# Designing an antibody against a bacterial HotDog ACOT-type protein

A lysine sits on a short loop of this bacterial HotDog ACOT-type domain-containing protein, in a site that also takes in several strands and a helix. The binder facing it is an antibody Fv.

Target sequence: MELISTKICKTSDIGVNDNLFGGTMLSWMDEAGGTYAAIKCCTPNMITLKIDEVVFQRPVKVKEHIKIYGKILSIGKSSIKLKIEAYRLNFNEHGQEDLVCSTQMLFVRINENGRATPIEEMVRVNLVKNL

Starting antibody: VH: QVQLQQWGAGLLKPSETLSLTCAVYGGAVSRMELSWIRQPPGKGLEWIGEIFMFGSTNYNPSLKSRVTMSVDTSKNQFSLKVSSVTAADTAVYFCARWVLIEDFNGVWGKGTTVTVSS VL: QSVLTQPPSASGTPGQRVSISCSGSSSNIGGHIVWWYQQLPGTAPKLLIFDLDQRPSGVPDRFSGSKSGTSASLAISGLRSEDEADYYCAAWDDSLNMHVFGTGTKVTVL

Predicted structure:
């Protein structure tokens, strides 16, 4: 899995129980996944089609640091499926990372008319070769 | 693992419309691309076209005026129609899915034989 | 009319090397990757190899591809009786804006 993004849980990110708001975590993961998909597919014209089951494993508190990782699961002709995982850093456990949230996301390349369009052939092939 | 099951009318008269269905198991048609390929008896493969997510299509230019592909998300099925058939449309018709990763799973249906009478 | 031309047949004895050519143009093989399909009698085609050395799971490495200019070749080393099949090359064609298949080659094991 590749590191895509890092975040710090701020007081403005907190929900009703002094934990990081789940919607904010999803927003961070969707942005990270979207950027990863765009870079890998060599185009900014990627949209989120689907976010699969989201599992919140652990709470996140103010001052905690989050690392968001991504992995390619499959490449379609116009789409890319990603595993996205968010970890919190544990500074008291020799920098160990605890899984806090995981999901799978599907991104699709679109054209100017909002229709699905092929990812460039050599881009798709090069992604397969580099796995 | 995605599987494709296909069916349709096997015997047609000239000028009729060929209609074939490809049902998808183990995946959602709303999240994949699908191609149709045909093979006349004793001859090679001919690409008919492809359908993308959201229903956009790309057809073989020589067939484009007669071909319509569609997707039905409620039934999880792809469809092919070829209008104004002639004996030249006699072939085995395949639906096929393209995916490039891990297992490189090119998944093909088993084929549907279509015969157009003379 | 096909834009990718293959010999109609090829043959060898068990253990030999057989090569299948695929002739195209700058609008297809010259600018795009080449796909190879194997079709056993009475079955749908299966992807055998693409982009020279990319093989699906379960395809042995005795199948290999090559490409030079506007032509490609599939090689089968250590020929076996189960390799008796029809073989098709394929590529995207920019002029036609479609996927094109070769004319097919029947491999016979003697």
């Amino acid at each position: 899995m590749e590191l895509i993004s890092t975040k710090i849980c701020k007081t403005s990110d907190i929900g009703v129980n002094d934990n990081l708001f789940g919607g904010t975590m999803l927003s961070w993961m969707d942005e990270a996944g979207g950027t990863y998909a765009a870079i890998k597919c060599c185009t900014p014209n990627m949209i989120t089609l689907k976010i699969d089951e989201v599992v919140f494993q652990r709470p996140v508190k103010v001052k905690e640091h989050i690392k968001i990782y991504g992995k390619i699961l499959s490449i379609g002709k116009s789409s890319i499926k990603l595993k996205i995982e968010a970890y919190r850093l544990n500074f008291n456990e020799h920098g160990q990372e605890d899984l806090v949230c995981s999901t799978q996301m599907l991104f699709v390349r679109i054209n100017e008319n909002g229709r699905a369009t092929p990812i460039e052939e050599m881009v798709r092939v090069n992604l397969v070769k580099n796995l | 693992q995605v599987q494709l099951q296909q069916w349709g009318a096997g015997l047609l008269k000239p000028s009729e419309t060929l209609s074939l269905t490809c049902a998808v198991y183990g995946g959602a048609v709303s999240r994949m691309e699908l191609s149709w390929i045909r093979q006349p008896p004793g001859k090679g493969l001919e690409w008919i076209g492809e359908i993308f997510m959201f229903g956009s299509t790309n057809y073989n230019p020589s067939l484009k005026s007669r071909v319509t592909m569609s997707v039905d998300t409620s039934k999880n099925q792809f469809s092919l129609k070829v209008s104004s058939v002639t004996a030249a449309d006699t072939a085995v018709y395949f639906c096929a899915r393209w995916v490039l990763i891990e297992d490189f799973n090119g998944v093909w249906g088993k084929g549907t034989t279509v015969t157009v009478s003379s | 009319q096909s834009v990718l031309t293959q010999p109609p047949s090829a043959s060898g004895t068990p253990g030999q090397r057989v090569s299948i050519s695929c002739s195209g143009s700058s609008s297809n093989i010259g600018g795009h990757i080449v796909w190879w399909y194997q079709q056993l009698p009475g079955t749908a085609p299966k992807l055998l190899i693409f982009d020279l050395d990319q093989r699906p799971s379960g395809v042995p490495d005795r199948f290999s591809g090559s490409k030079s200019g506007t032509s490609a070749s599939l090689a089968i080393s250590g020929l076996r009786s189960e390799d008796e099949a029809d073989y098709y090359c394929a590529a995207w064609d920019d002029s036609l804006n479609m996927h094109v298949f070769g004319t097919g080659t029947k491999v016979t094991v003697l």

That lysine is target K77, and at the start it touches HC E33, E50 and F52. HC and LC mark the antibody's heavy and light chains, each numbered sequentially. All structures and effects on binding here are computed, not measured. Each mutant is built on and compared with the incumbent, the best design so far.

1. What does HC R31E/E50W/I101G do? Predicted binding is greatly improved, and this mutant becomes the incumbent. In CDR-H1, R31 holds a positive charge near target K50, whereas E31 forms a salt bridge with it. In CDR-H2, W50 rests against target K77 but gives up a salt bridge, and in CDR-H3, G101 largely withdraws from target L73, S74 and L131. Turning repulsion into attraction is a plausible source of the gain, though no replacement is tested alone.

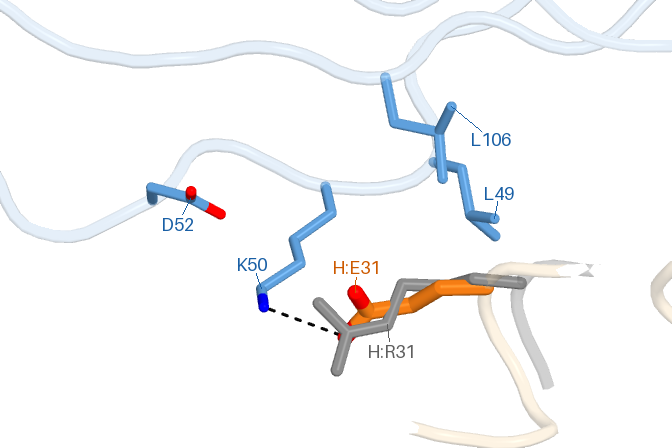
HC R31E, with the old side chain in gray, the new one in orange, and target L49, K50, D52 and L106 in blue. Throughout, dashed lines are the polar contacts of just the one model drawn; the text follows the consensus of the predictions, so the two can differ.

2. How does HC F52I/G55A fare with LC I33Y? This mutant is expected to be a much weaker binder. The pose shifts: HC residue 52 leaves target K77 and P118 for L49 and V108, and HC A55 also meets target L49. In CDR-L1, Y33 keeps the backbone hydrogen bond to target E121 but loses M122. The altered CDR-H2 may seat differently on the strands, although the LC replacement could contribute.

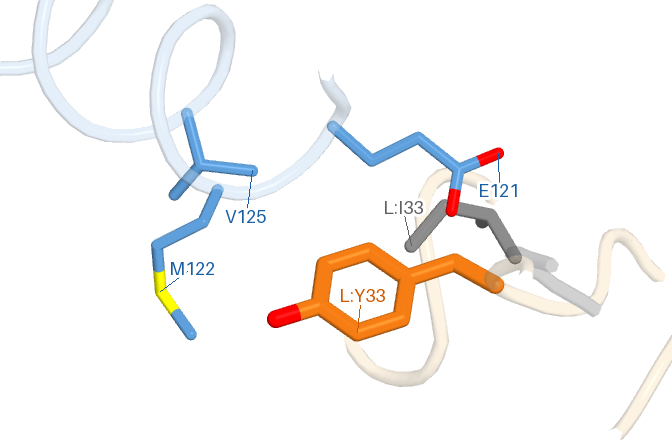
LC I33Y beside target E121, M122 and V125, with the old binder overlaid on the new pose.

3. What about HC F52H/S56V with LC I33E? Predicted binding is sharply reduced. No reliable pose emerges, so only the old contacts offer clues. HC F52 lies against target K77 and P118, and HC S56 hydrogen-bonds to the backbone of target A116. Valine has no hydroxyl to offer, and a glutamate at LC 33 might repel target E121.

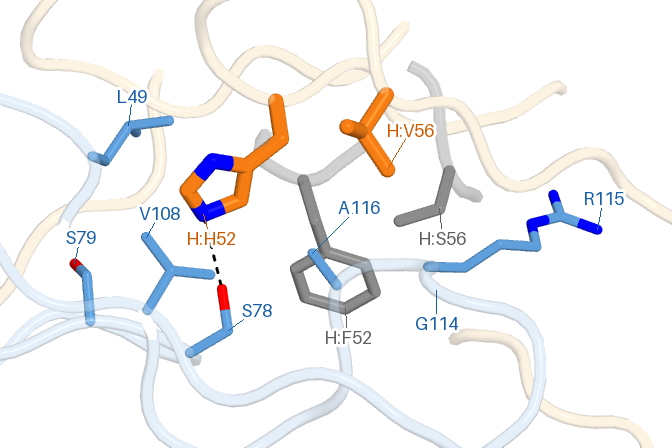
HC F52H/S56V with target residues including L49, S78, V108 and A116.

4. What follows from HC E31I/L100M plus LC D51F? The combination is predicted to be strongly deleterious, and the antibody's placement is uncertain. Two acidic residues disappear: HC E31, which pairs with target K50, and LC D51 in CDR-L2, which pairs with target K129. Losing both salt bridges could account for the drop.

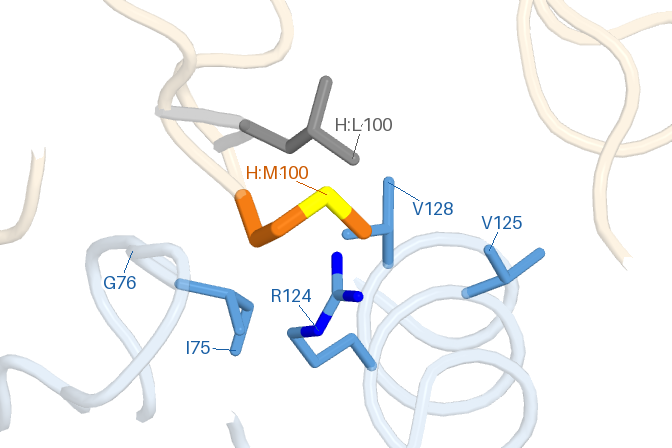
HC L100M overlaid on the earlier pose, near target I75, R124, V125 and V128.

5. Where does HC E31R/E33I with LC W92L lead? To a much weaker predicted binder, docked in a different way. HC R31 cannot keep the salt bridge to target K50. HC I33 trades glutamate's hydrogen bonds with target S78 and S79 for contact with M122, while LC L92, in CDR-L3, newly reaches target E121 and V125. The lost polar contacts may help set the antibody's orientation.

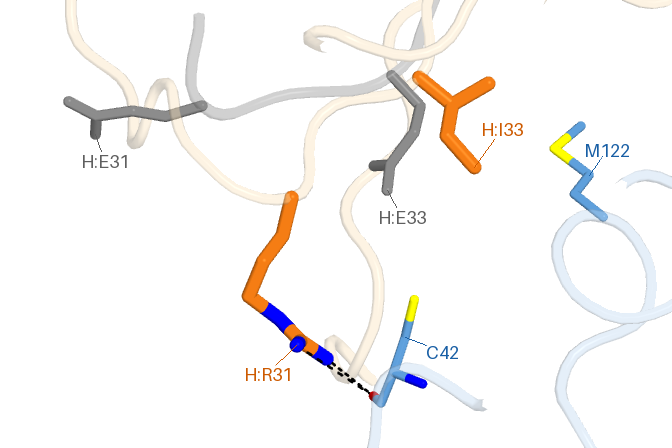
HC E31R/E33I near target C42 and M122, with the old binder overlaid on the new pose.

6. What does HC L100Y do alone? Predicted binding is reduced. This CDR-H3 position keeps its backbone hydrogen bond to target I75 and its contact with V128. The losses lie elsewhere: HC W98 parts from target G76 and R124, and LC W35 from target V125. The bulky ring may disturb how its neighbors fit.

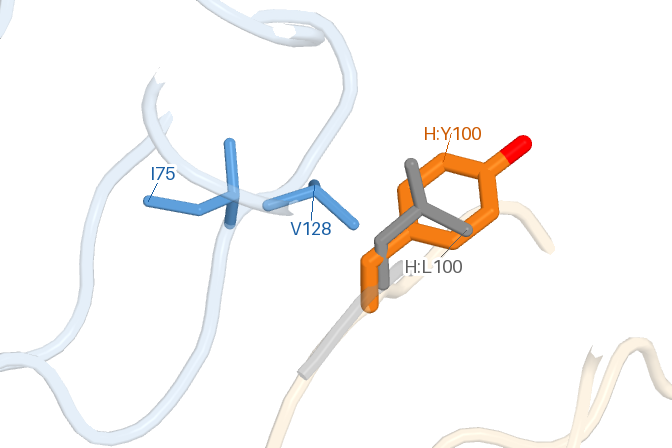
HC L100Y next to target I75 and V128.

7. How does HC F52M/S56P/E102D compare? It is expected to bind far more weakly, and its bound arrangement is unresolved. Methionine removes the ring that meets target K77 and P118, while proline restricts the CDR-H2 backbone where serine bonds to target A116. HC E102 only grazes target L73 in the incumbent, so the CDR-H2 replacements are the likelier causes.

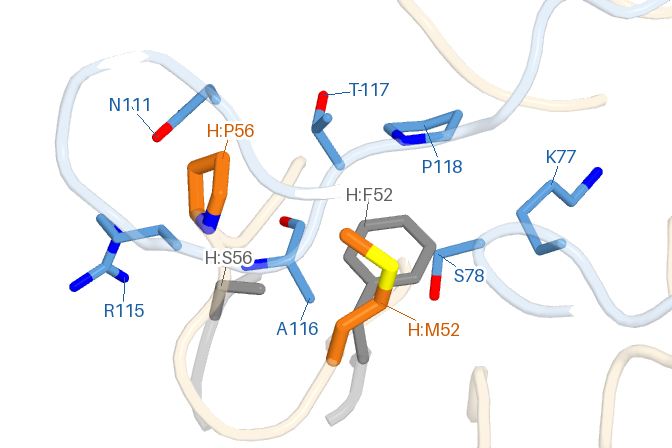
HC F52M/S56P overlaid on the earlier pose, near target K77, R115, A116 and P118.

8. What comes of HC E31D/L100M/G101L? Predicted binding is greatly reduced. HC D31 forms salt bridges with target K50 and K81 but approaches the negative D52. HC M100 spreads over target R124, V125 and V128, and HC L101 meets target I72, S74, I75 and L131, while LC W35 loses target V125. Repulsion or crowding may be involved, but the contacts do not clearly explain so large a drop.

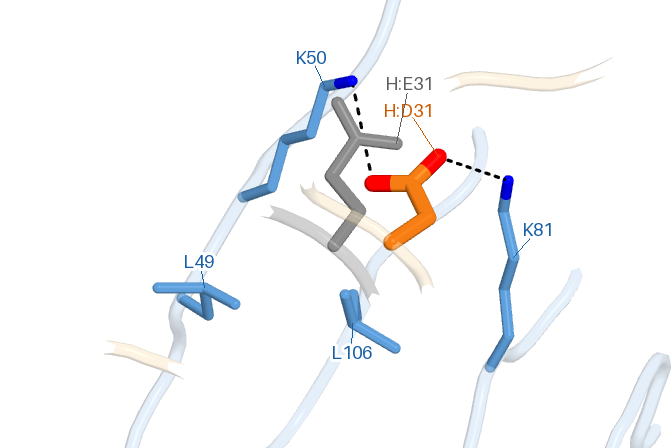
HC E31D among target L49, K50, K81 and L106.

9. What is the effect of LC I33P? It is predicted to be beneficial, and the incumbent takes it on. Proline stays against target E121 and V125 but, lacking an amide hydrogen, gives up the backbone bond to E121. LC H32 gains packing with target E121 and LC D51 a salt bridge to target R124, although other LC contacts with target V125 and K129 lapse. Proline may hold CDR-L1 in a shape that suits the helix.

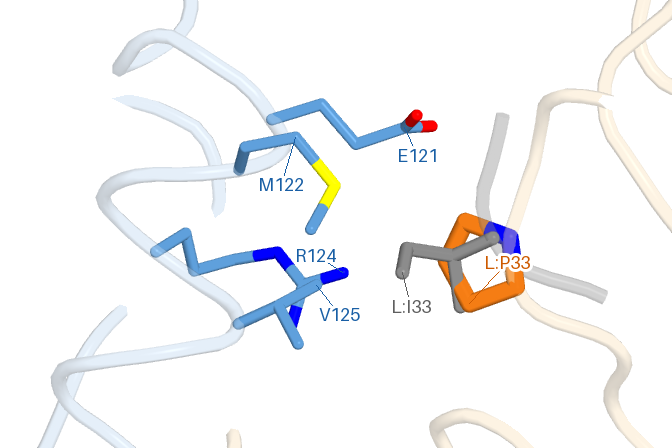
LC I33P beside target E121, M122, R124 and V125.

10. How does HC W50S/S56G do with LC H32Y? The set is predicted to be highly deleterious, and it yields no dependable pose. Serine offers much less surface than tryptophan to target K77, glycine may loosen CDR-H2 near target A116, and tyrosine replaces a histidine that hydrogen-bonds to target E121. Their effects cannot be separated.

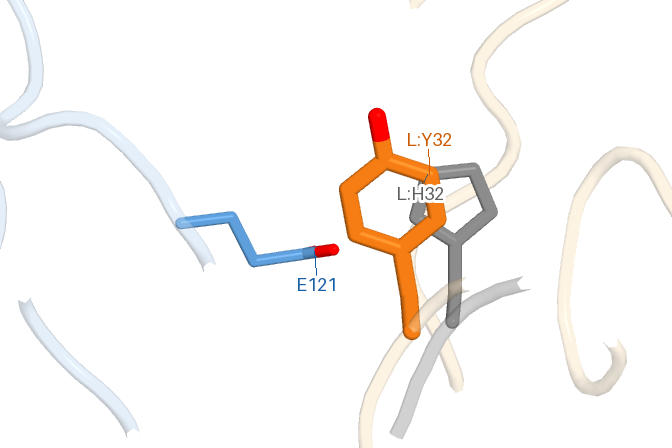
LC H32Y overlaid on the earlier pose, beside target E121.

11. And HC S30I/F54I/S56Y? A far weaker binder is expected, with no clear docking position. In the incumbent, HC S30 only brushes target L49, HC F54 covers target I47 and L49, and HC S56 bonds to target A116. A branched side chain may cover that hydrophobic patch less well than a ring, and tyrosine may be too large for the serine's place.

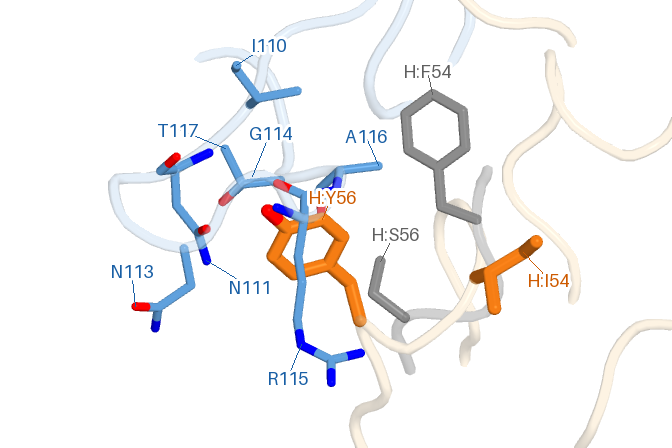
HC F54I/S56Y overlaid on the earlier pose, near target I110, G114, R115 and A116.

12. What happens with HC E33D/W50E/L100M? Predicted binding is improved, and all three replacements pass into the incumbent. HC E50 restores the starting salt bridge to target K77. The shorter HC D33 keeps hydrogen bonds to target S78 but not S79, and HC M100 preserves leucine's contacts. Elsewhere, HC F54 gains target R115 and A116, while HC S56 loses its bond to target A116 and LC D51 its bridge to target R124. The restored charge pair is an appealing explanation, but it is not isolated.

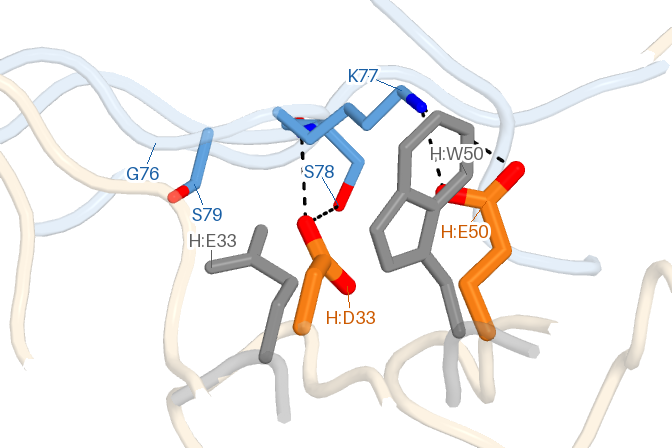
HC E33D/W50E at target G76, K77, S78 and S79.

13. How does LC F50V fare? Predicted binding is essentially unchanged, so the incumbent keeps phenylalanine. This framework position exchanges contact with target V128 for V125, and LC D51 loses some packing against target K129. One hydrophobic contact on the helix seems to substitute for another.

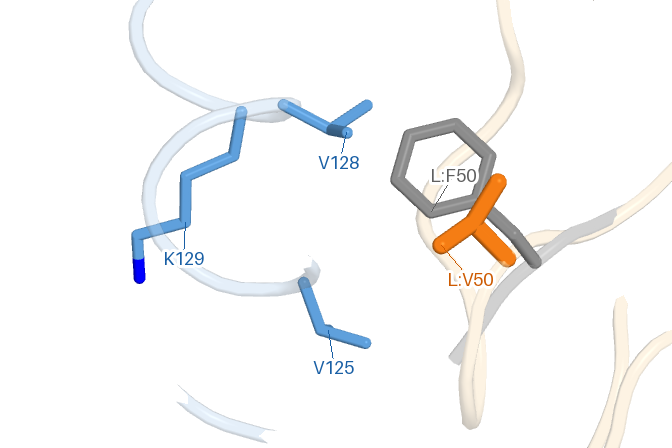
LC F50V near target V125, V128 and K129.

14. What does HC F52N do by itself? It is predicted to be severely deleterious, leaving the pose in doubt. A small polar amide replaces the ring that lies against target K77 and P118. Here the loss belongs to one position, which suggests that the lysine's hydrocarbon stem and the proline ring favor a broad nonpolar partner. The mutants carrying isoleucine, histidine or methionine here fit that reading.

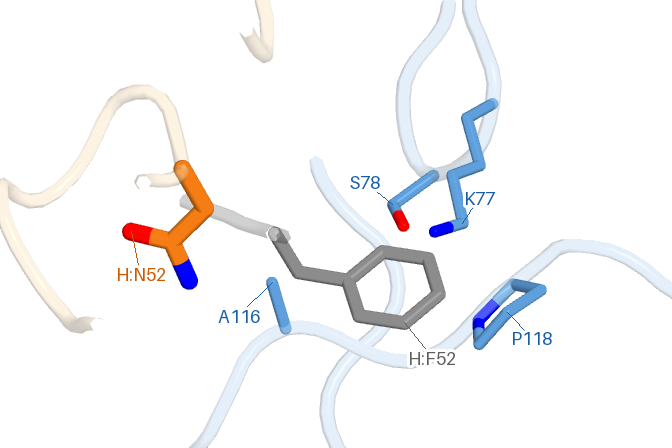
HC F52N with target K77, S78, A116 and P118.

15. What results from HC D33F/V99I with LC H32Y? Predicted binding is much reduced, and no trustworthy complex forms. Phenylalanine cannot supply aspartate's hydrogen bonds to target S78. Isoleucine adds bulk where HC V99 skims target S74, I75 and G76, and LC H32, a partner of target E121, is again replaced. Any of these could contribute.

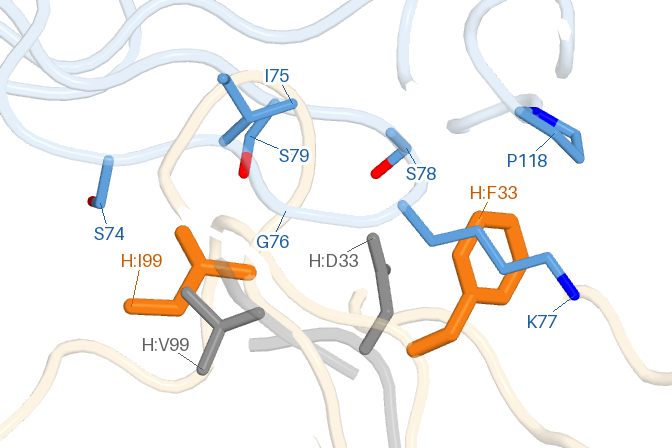
HC D33F/V99I overlaid on the earlier pose, near target S74 through S79 and P118.

The best design overall is mutant 12, which has a confidently modelled interface and is expected to be a much stronger binder than the start. It carries HC R31E/E33D/L100M/I101G and LC I33P, with HC 50 back at its original glutamate.

Final antibody: VH: QVQLQQWGAGLLKPSETLSLTCAVYGGAVSEMDLSWIRQPPGKGLEWIGEIFMFGSTNYNPSLKSRVTMSVDTSKNQFSLKVSSVTAADTAVYFCARWVMGEDFNGVWGKGTTVTVSS VL: QSVLTQPPSASGTPGQRVSISCSGSSSNIGGHPVWWYQQLPGTAPKLLIFDLDQRPSGVPDRFSGSKSGTSASLAISGLRSEDEADYYCAAWDDSLNMHVFGTGTKVTVL

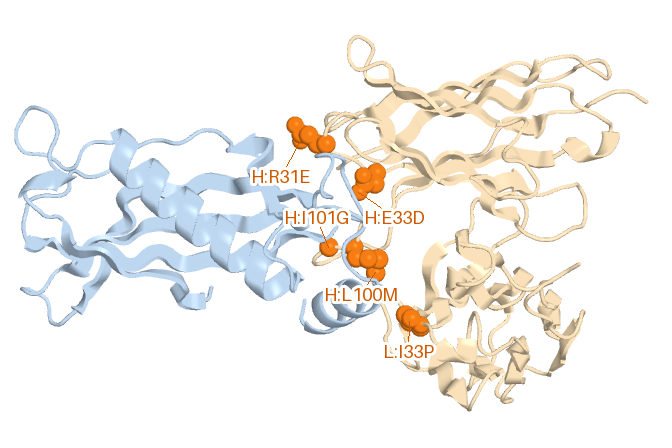
The final complex, with the target in pale blue, the antibody in pale orange, and side chains that differ from the start as orange spheres.

For this target, the predictions favor acidic side chains opposite its lysines: HC E31 at target K50, HC E50 at K77, HC E102 at K71 and LC D51 at K129. Tryptophan is also workable at HC 50. Around the target's K77 loop, they favor aspartate or glutamate at HC 33 to hydrogen-bond with target S78 and, most clearly, phenylalanine at HC 52.

Nonpolar residues carry much of the remaining interface. HC M53 and F54 cover target V108, I47 and L49, and HC W98 lies along the loop. Against the helix, the models prefer leucine or methionine at HC 100 and proline at LC 33, with LC H32 bonding to target E121, and they accept phenylalanine or valine at LC 50.

The predictions argue directly against asparagine at HC 52 and tyrosine at HC 100. Less certainly, because the evidence comes from combined replacements, they discourage arginine at HC 31, hydrophobic residues at HC 33 and a bulky side chain at HC 101.